Substitutions in a helical minibinder against an AHH domain-containing protein

The starting design was a 70-residue minibinder with two helices, both lying against the target, a bacterial AHH domain-containing protein. All structures, and all gains, losses and neutral effects described here, were computed rather than measured.

Target sequence: MVRPHAHHIVFKNGKDKEMRAILDKSKEILVRHDIDWYKGKKNLVWVPNTGHSTANARKVYEALAKADAGGAGSRDSVVAALRKMGQHFADGTIDLLP

Starting binder sequence: SLRRRLQRYKRINDRIDRTIDDLDYRVARAEEAGREARAARLSRRIDTNYRMMQRVEAIMDTLEDLIAAA

The two are predicted to dock like this:
């Protein structure tokens, strides 16, 4: 069991260039909507730090990108998508998503 | 070798990541206790560590490029 600590839903760092590029796209979406990916509590969950994979980083990006495409006033949609992905990390279901 | 250097920087990056995670936890605890000044001091330590992480990631990007070109 990894130590309990803060877990970033959009990860701080990536293991390789591909993962880092995906994370940068997610961070740009959050910044555009005035959501603090760096220290903001909307991007944090209190769970073991697991599931840090490129596949999961991509799933988070795709959820945020879909919510972002909702047009004007999409910040609430982006916040909801972020919370939902945080829920998947918290309950261990993130690896089950397509 | 370039691959050995890359692995060394990956380990450094992992250590910084864990340090930031611990600091995020401590910030949350300080905020829950109403200790705003302490939370701010801890938050500035996150800034210091994140700047180091960014430098390490830039080095890793460069090493990955050099390995790919070899």

On the binder's first helix, Asp17 and Asp21 formed salt bridges with target Lys12, while Tyr25 and Ala28 rested against target Trp46. The second helix ran from target Trp37, Tyr38 and Lys39 to target Lys17 and Arg20, which paired with acidic side chains near the binder's C-terminus. Each round changed the baseline, meaning the best design so far, and was compared with it.

The first round made E57K in the second helix, where binder Glu57 had lain against target Asn13 and Arg20. What E57K did to predicted binding was strengthen it. The lysine kept those contacts and added a salt bridge with target Asp24, which may have offset its nearness to the like charge of target Lys27. Elsewhere, binder Asn13 gained a hydrogen bond to target Asn13. E57K entered the baseline.

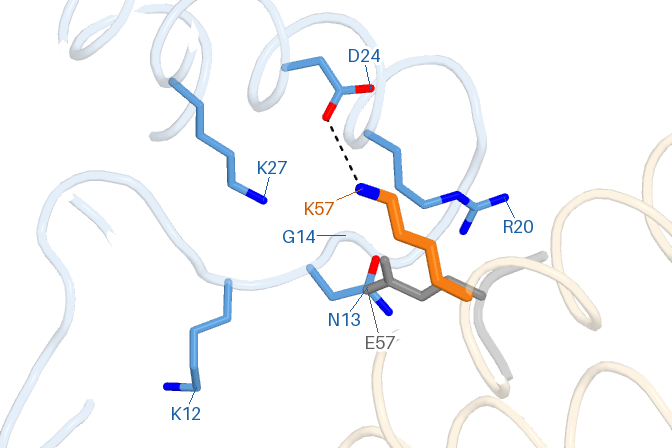
E57K near target Asn13, Arg20, Asp24 and Lys27, with the old side chain in gray, the new one in orange and target residues in blue. The close-ups each come from a single predicted structure, whose polar contacts are dashed; the text follows the consensus of the predictions, so the two can differ.

Round two combined I20L, D22W and Y25N in the first helix. Binder Ile20 had touched target Lys12, Asp22 had paired with target Arg3, and Tyr25 had covered target Pro4 and Trp46. What the combination produced was far weaker predicted binding. The binder could not be placed reliably. Losing a salt bridge and an aromatic contact together was a plausible cause, but no single substitution could be blamed.

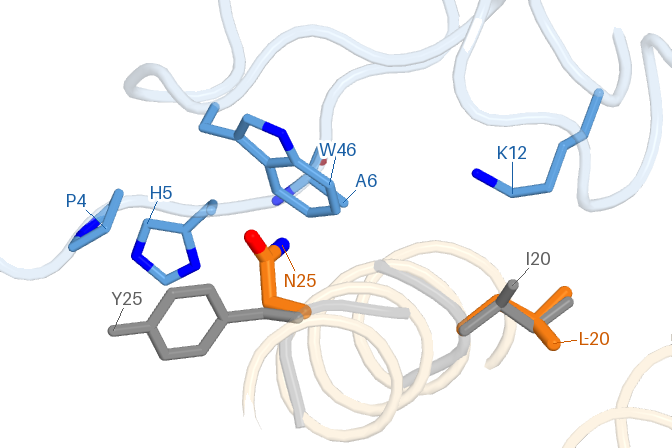
Y25N and I20L, laid onto the earlier pose, near target Pro4, Lys12 and Trp46.

Round three joined I20L with E31Q and E64I. Besides the Ile20 contact with target Lys12, this involved binder Glu31, paired with target Lys41, and Glu64, which bridged to target Arg20 and hydrogen-bonded to the backbone of target Lys17. Under these substitutions, computed affinity moved sharply downward. No dependable complex emerged. Removing acids that faced basic residues probably contributed, although I20L could not be cleared.

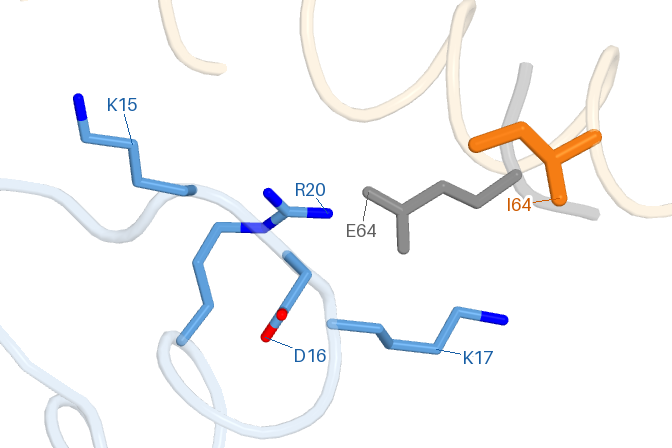
E64I near target Asp16, Lys17 and Arg20.

Round four made D21F, S43N and Y50K. Binder Asp21 had touched target Ala6, paired with Lys12 and hydrogen-bonded to Asn49. Binder Ser43 had hydrogen-bonded to target Lys39, and Tyr50 had leaned on target Trp37 and Tyr38. The substitutions greatly reduced predicted affinity for the target, and the binding geometry became uncertain. A ring in a polar site and a charge against aromatic residues were both possible causes.

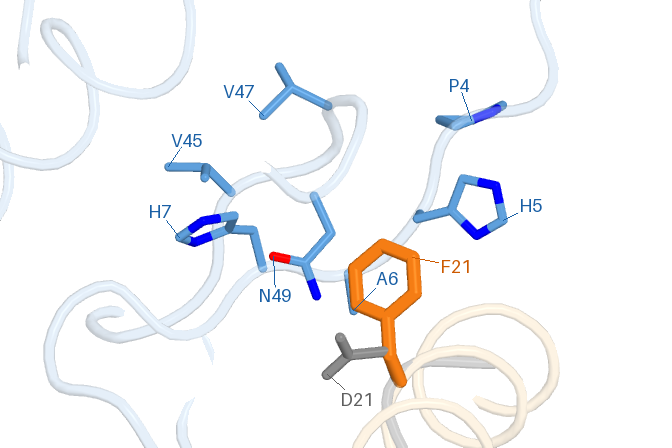
D21F, laid onto the earlier pose, near target His5, Ala6 and Asn49.

Round five made K10E, D21E and Y25I in the first helix. Binder Lys10 had only grazed target Lys15, while Asp21 and Tyr25 held the contacts described above. In the model, the set seemed to diminish affinity severely, leaving no credible placement. Glutamate preserved the charge at position 21, so its extra length may have mattered, but so might either accompanying change.

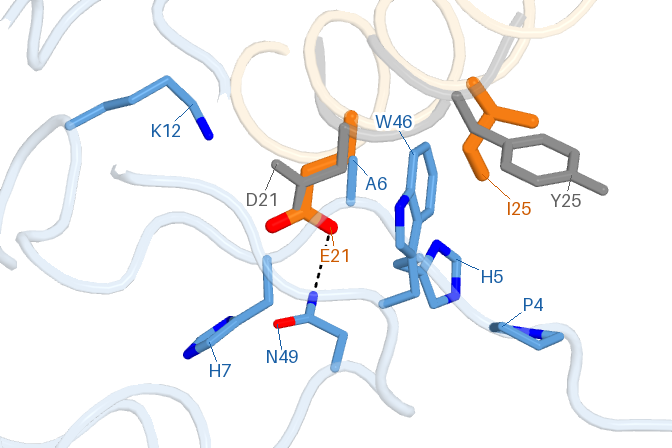
D21E and Y25I near target Pro4, Lys12, Trp46 and Asn49.

Round six made D61N in the second helix, where binder Asp61 had formed a salt bridge with target Arg20. In the presence of D61N, predicted binding appeared essentially unaffected. The asparagine hydrogen-bonded to the same arginine, and binder Lys10 gained a hydrogen bond to the backbone of target Lys15. A neutral polar group apparently sufficed, perhaps because binder Glu64 still supplied a charge to the arginine. The baseline was kept.

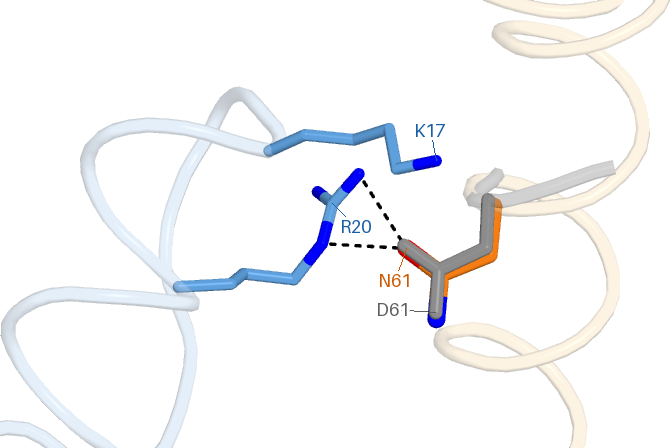
D61N near target Lys17 and Arg20.

Round seven made D21T alone, replacing the binder aspartate that met target Ala6, Lys12 and Asn49. What D21T did to computed binding was weaken it. Threonine touched target His5 and hydrogen-bonded to Lys12, but the salt bridge and the bond to Asn49 were gone, as was the contact between binder Asp24 and target Leu44. This suggested that a hydroxyl was an inadequate replacement for the carboxylate here.

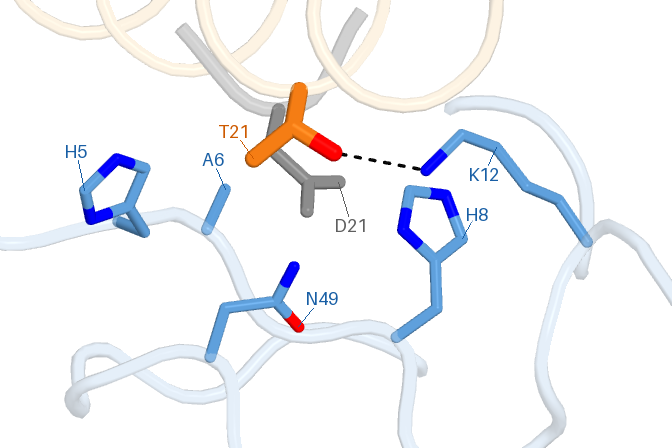
D21T near target His5, Ala6, Lys12 and Asn49.

Round eight made Y25F, removing the hydroxyl from the binder ring that lay on target Pro4 and Trp46. What Y25F produced was nearly unaltered predicted binding. Phenylalanine kept the same contacts, implying that the hydroxyl added little. The baseline retained tyrosine.

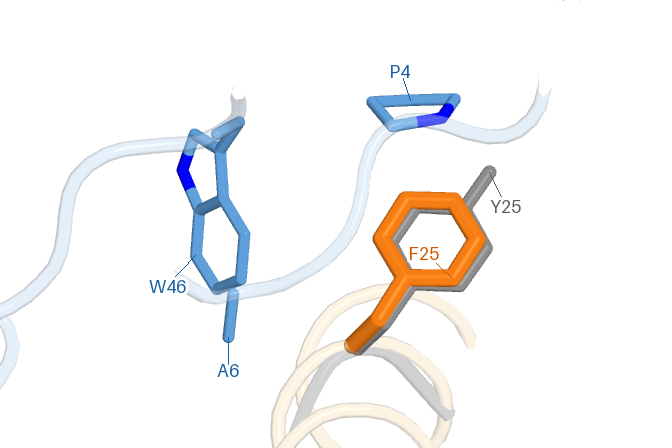
Y25F near target Pro4 and Trp46.

Round nine made M60K in the second helix, where binder Met60 had rested against target Arg20. Under M60K, computed affinity fell steeply. The model no longer settled on a trustworthy arrangement. The likely reason was that a positive charge beside the arginine had replaced a flexible nonpolar contact with repulsion.

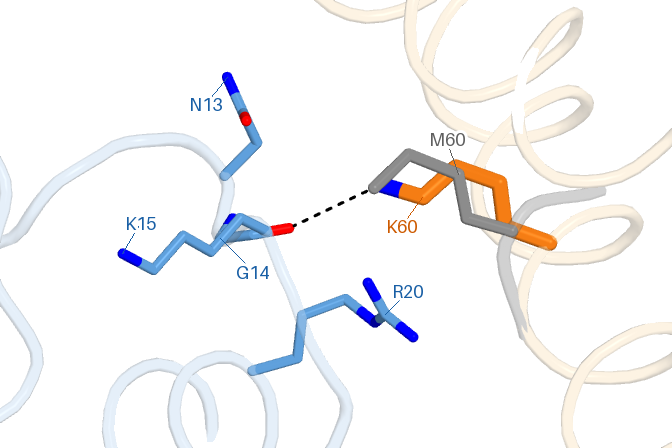
M60K near target Lys15 and Arg20.

Round ten made K10L at the edge of the interface, where binder Lys10 had marginal contact with target Lys15. The K10L substitution enhanced predicted affinity for the target. Leucine settled against Lys15, and the benefit may have come from that contact or from removing a like charge. K10L joined E57K in the baseline.

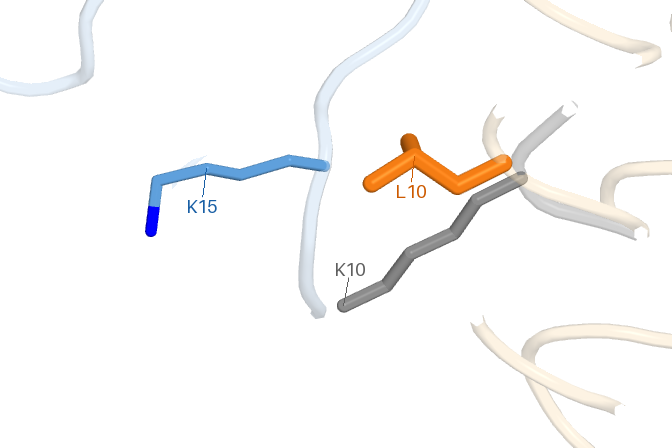
K10L near target Lys15.

Round eleven made D24L, Y50V and K57E, the last restoring the original glutamate. Binder Asp24 had touched target Ala6 and Leu44, and Tyr50 had touched target Trp37 and Tyr38. Binder Lys57 had lain against target Asn13 and Arg20, close to Lys27 and by then without its salt bridge to target Asp24. Together, the substitutions seemed to enhance computed affinity. Leu24 kept the earlier contacts and reached target Lys39, Val50 retained the aromatic neighbors, and Glu57 hydrogen-bonded to the backbone of target Gly14. Hydrogen bonds to target Asn13 and Asn49 were lost elsewhere. A better nonpolar match at position 24 and relief of repulsion at 57 were plausible but inseparable explanations. All three were carried forward.

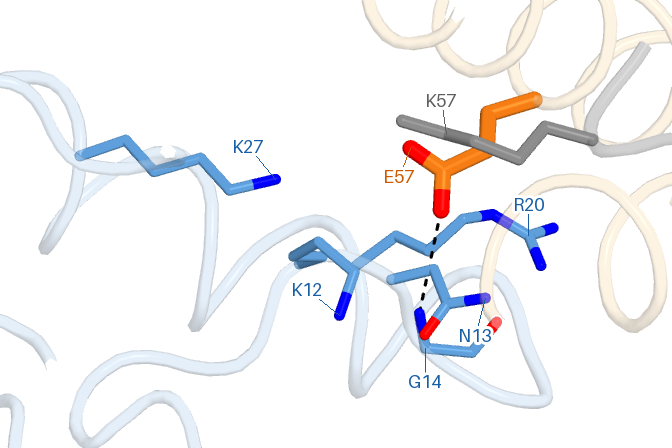
K57E near target Asn13, Gly14, Arg20 and Lys27.

Round twelve made N13T, D17E and L24F in the first helix. Binder Asn13 had only brushed target Asn13, Asp17 had paired with target Lys12, and Leu24 had sat among target Ala6, Lys39 and Leu44. In their presence, predicted binding appeared greatly diminished, with no reliable docking. The larger side chains at 17 and 24 may have fitted poorly, though neither was tested alone.

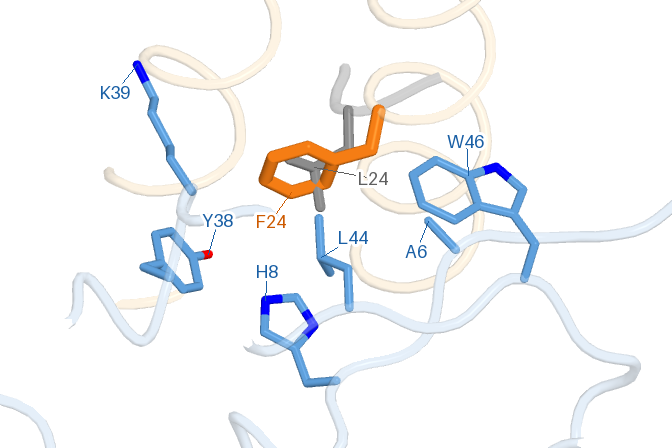
L24F near target Ala6, Lys39 and Leu44.

Round thirteen made L10A, shortening a binder leucine that now only skimmed target Lys15. What L10A did to predicted binding was leave it about as it was. Alanine made no persistent contact with the target, so the earlier gain from K10L probably owed more to losing the lysine than to adding leucine. Leu10 stayed.

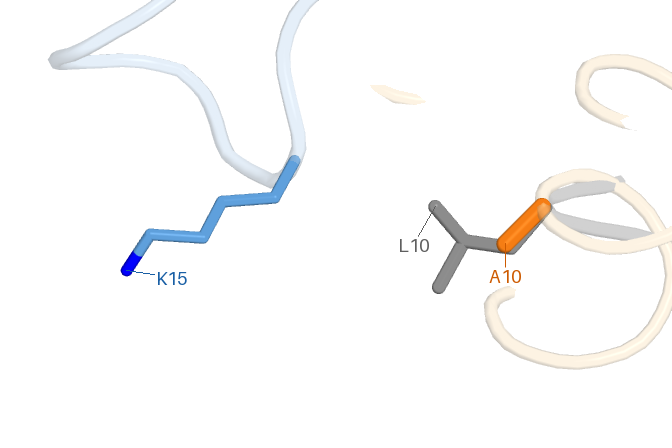
L10A near target Lys15.

Round fourteen made D47E, E57L and D61Y in the second helix. Binder Asp47 had hydrogen-bonded to target Tyr38 and paired with Lys39, Glu57 had bonded to the target Gly14 backbone, and Asp61 had paired with target Arg20. What these substitutions produced was much weaker computed binding, with the binder's position unresolved. Bulky, largely nonpolar groups may have suited the charged surface around Arg20 poorly, but the lengthened acid at 47 could also have contributed.

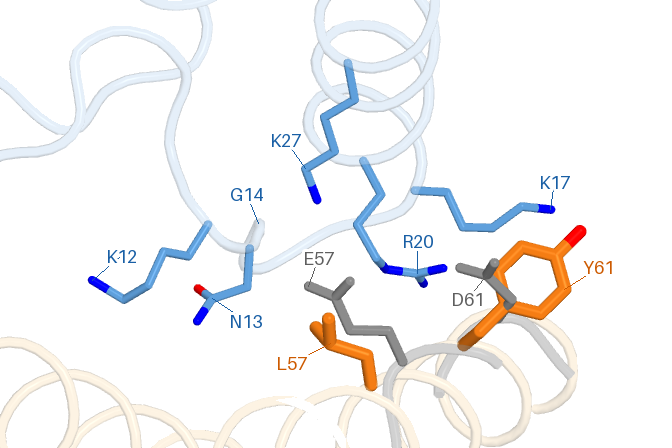
E57L and D61Y near target Gly14, Lys17 and Arg20.

Round fifteen made E57S alone, at the binder glutamate that touched target Asn13 and Arg20 and bonded to the Gly14 backbone. Under E57S, predicted affinity hardly moved. Serine hydrogen-bonded to target Asn13 instead, as did binder Asn13, suggesting that this position could use different polar contacts and needed no charge. Glu57 remained.

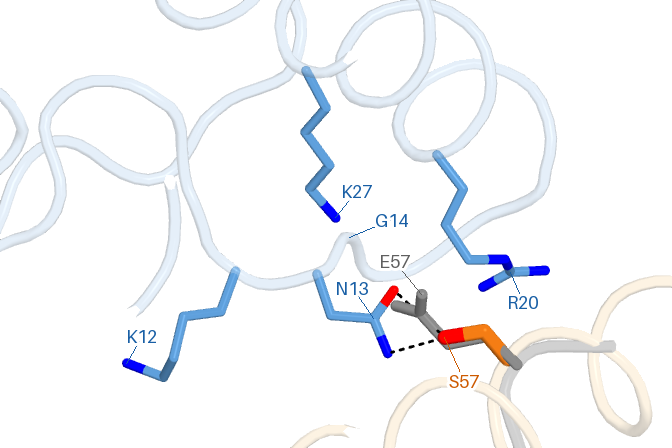
E57S near target Asn13, Gly14 and Arg20.

Round sixteen made D17E, I20D and V50W. Binder Asp17 and Ile20 had both engaged target Lys12, and Val50 had adjoined target Trp37 and Tyr38. The substitutions strongly reduced predicted affinity for the target, and no convincing complex formed. Lost nonpolar contact at 20, crowding at 50 and altered reach at 17 were all possible causes.

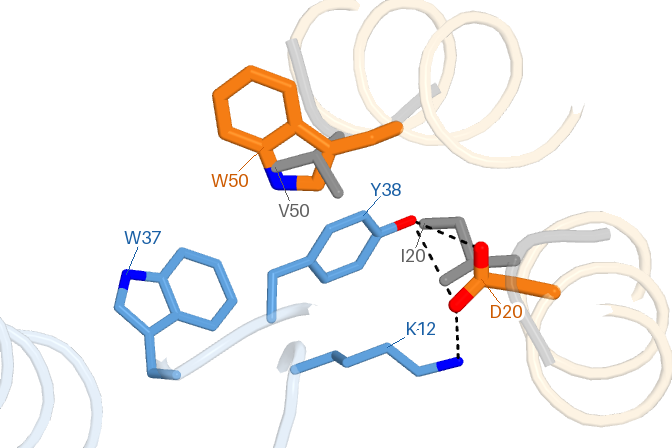
I20D and V50W near target Lys12, Trp37 and Tyr38.

The best design overall came from round eleven and differed from the start by K10L, D24L and Y50V. Its interface was modelled with confidence, and its predicted binding was far better than that of the starting design.

Final binder sequence: SLRRRLQRYLRINDRIDRTIDDLLYRVARAEEAGREARAARLSRRIDTNVRMMQRVEAIMDTLEDLIAAA

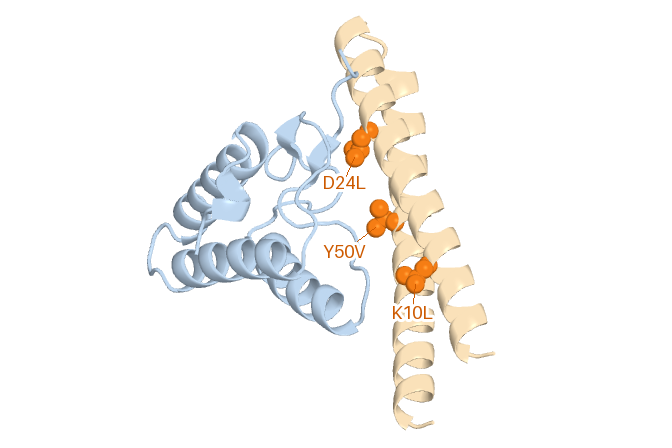
The final complex, with the target in pale blue, the binder in pale orange and the side chains that differ from the start as orange spheres.

Overall, the predictions favored a binder that met this target's basic residues with acids. Binder Asp17 and Asp21 engaged target Lys12, Glu31 engaged Lys41, Asp47 engaged Lys39, and Asp61, Glu64 and Asp65 engaged the patch formed by Lys17 and Arg20. Single substitutions supported aspartate at 21, whereas asparagine served at 61 and serine at 57. Between the charges, the favored design placed nonpolar side chains: binder Ile20 against target Lys12, Leu24 against Ala6 and Leu44, Ile46 and Val50 against Tyr38, and Met60 against Arg20. Either tyrosine or phenylalanine suited position 25, and leucine or alanine suited position 10.

The predictions argued most directly against lysine at binder positions 10 and 60, beside target Lys15 and Arg20, and against threonine at 21. They also disfavored combinations that lengthened the interface aspartates, added large rings or removed several salt bridges, although those rounds did not establish which substitution was responsible.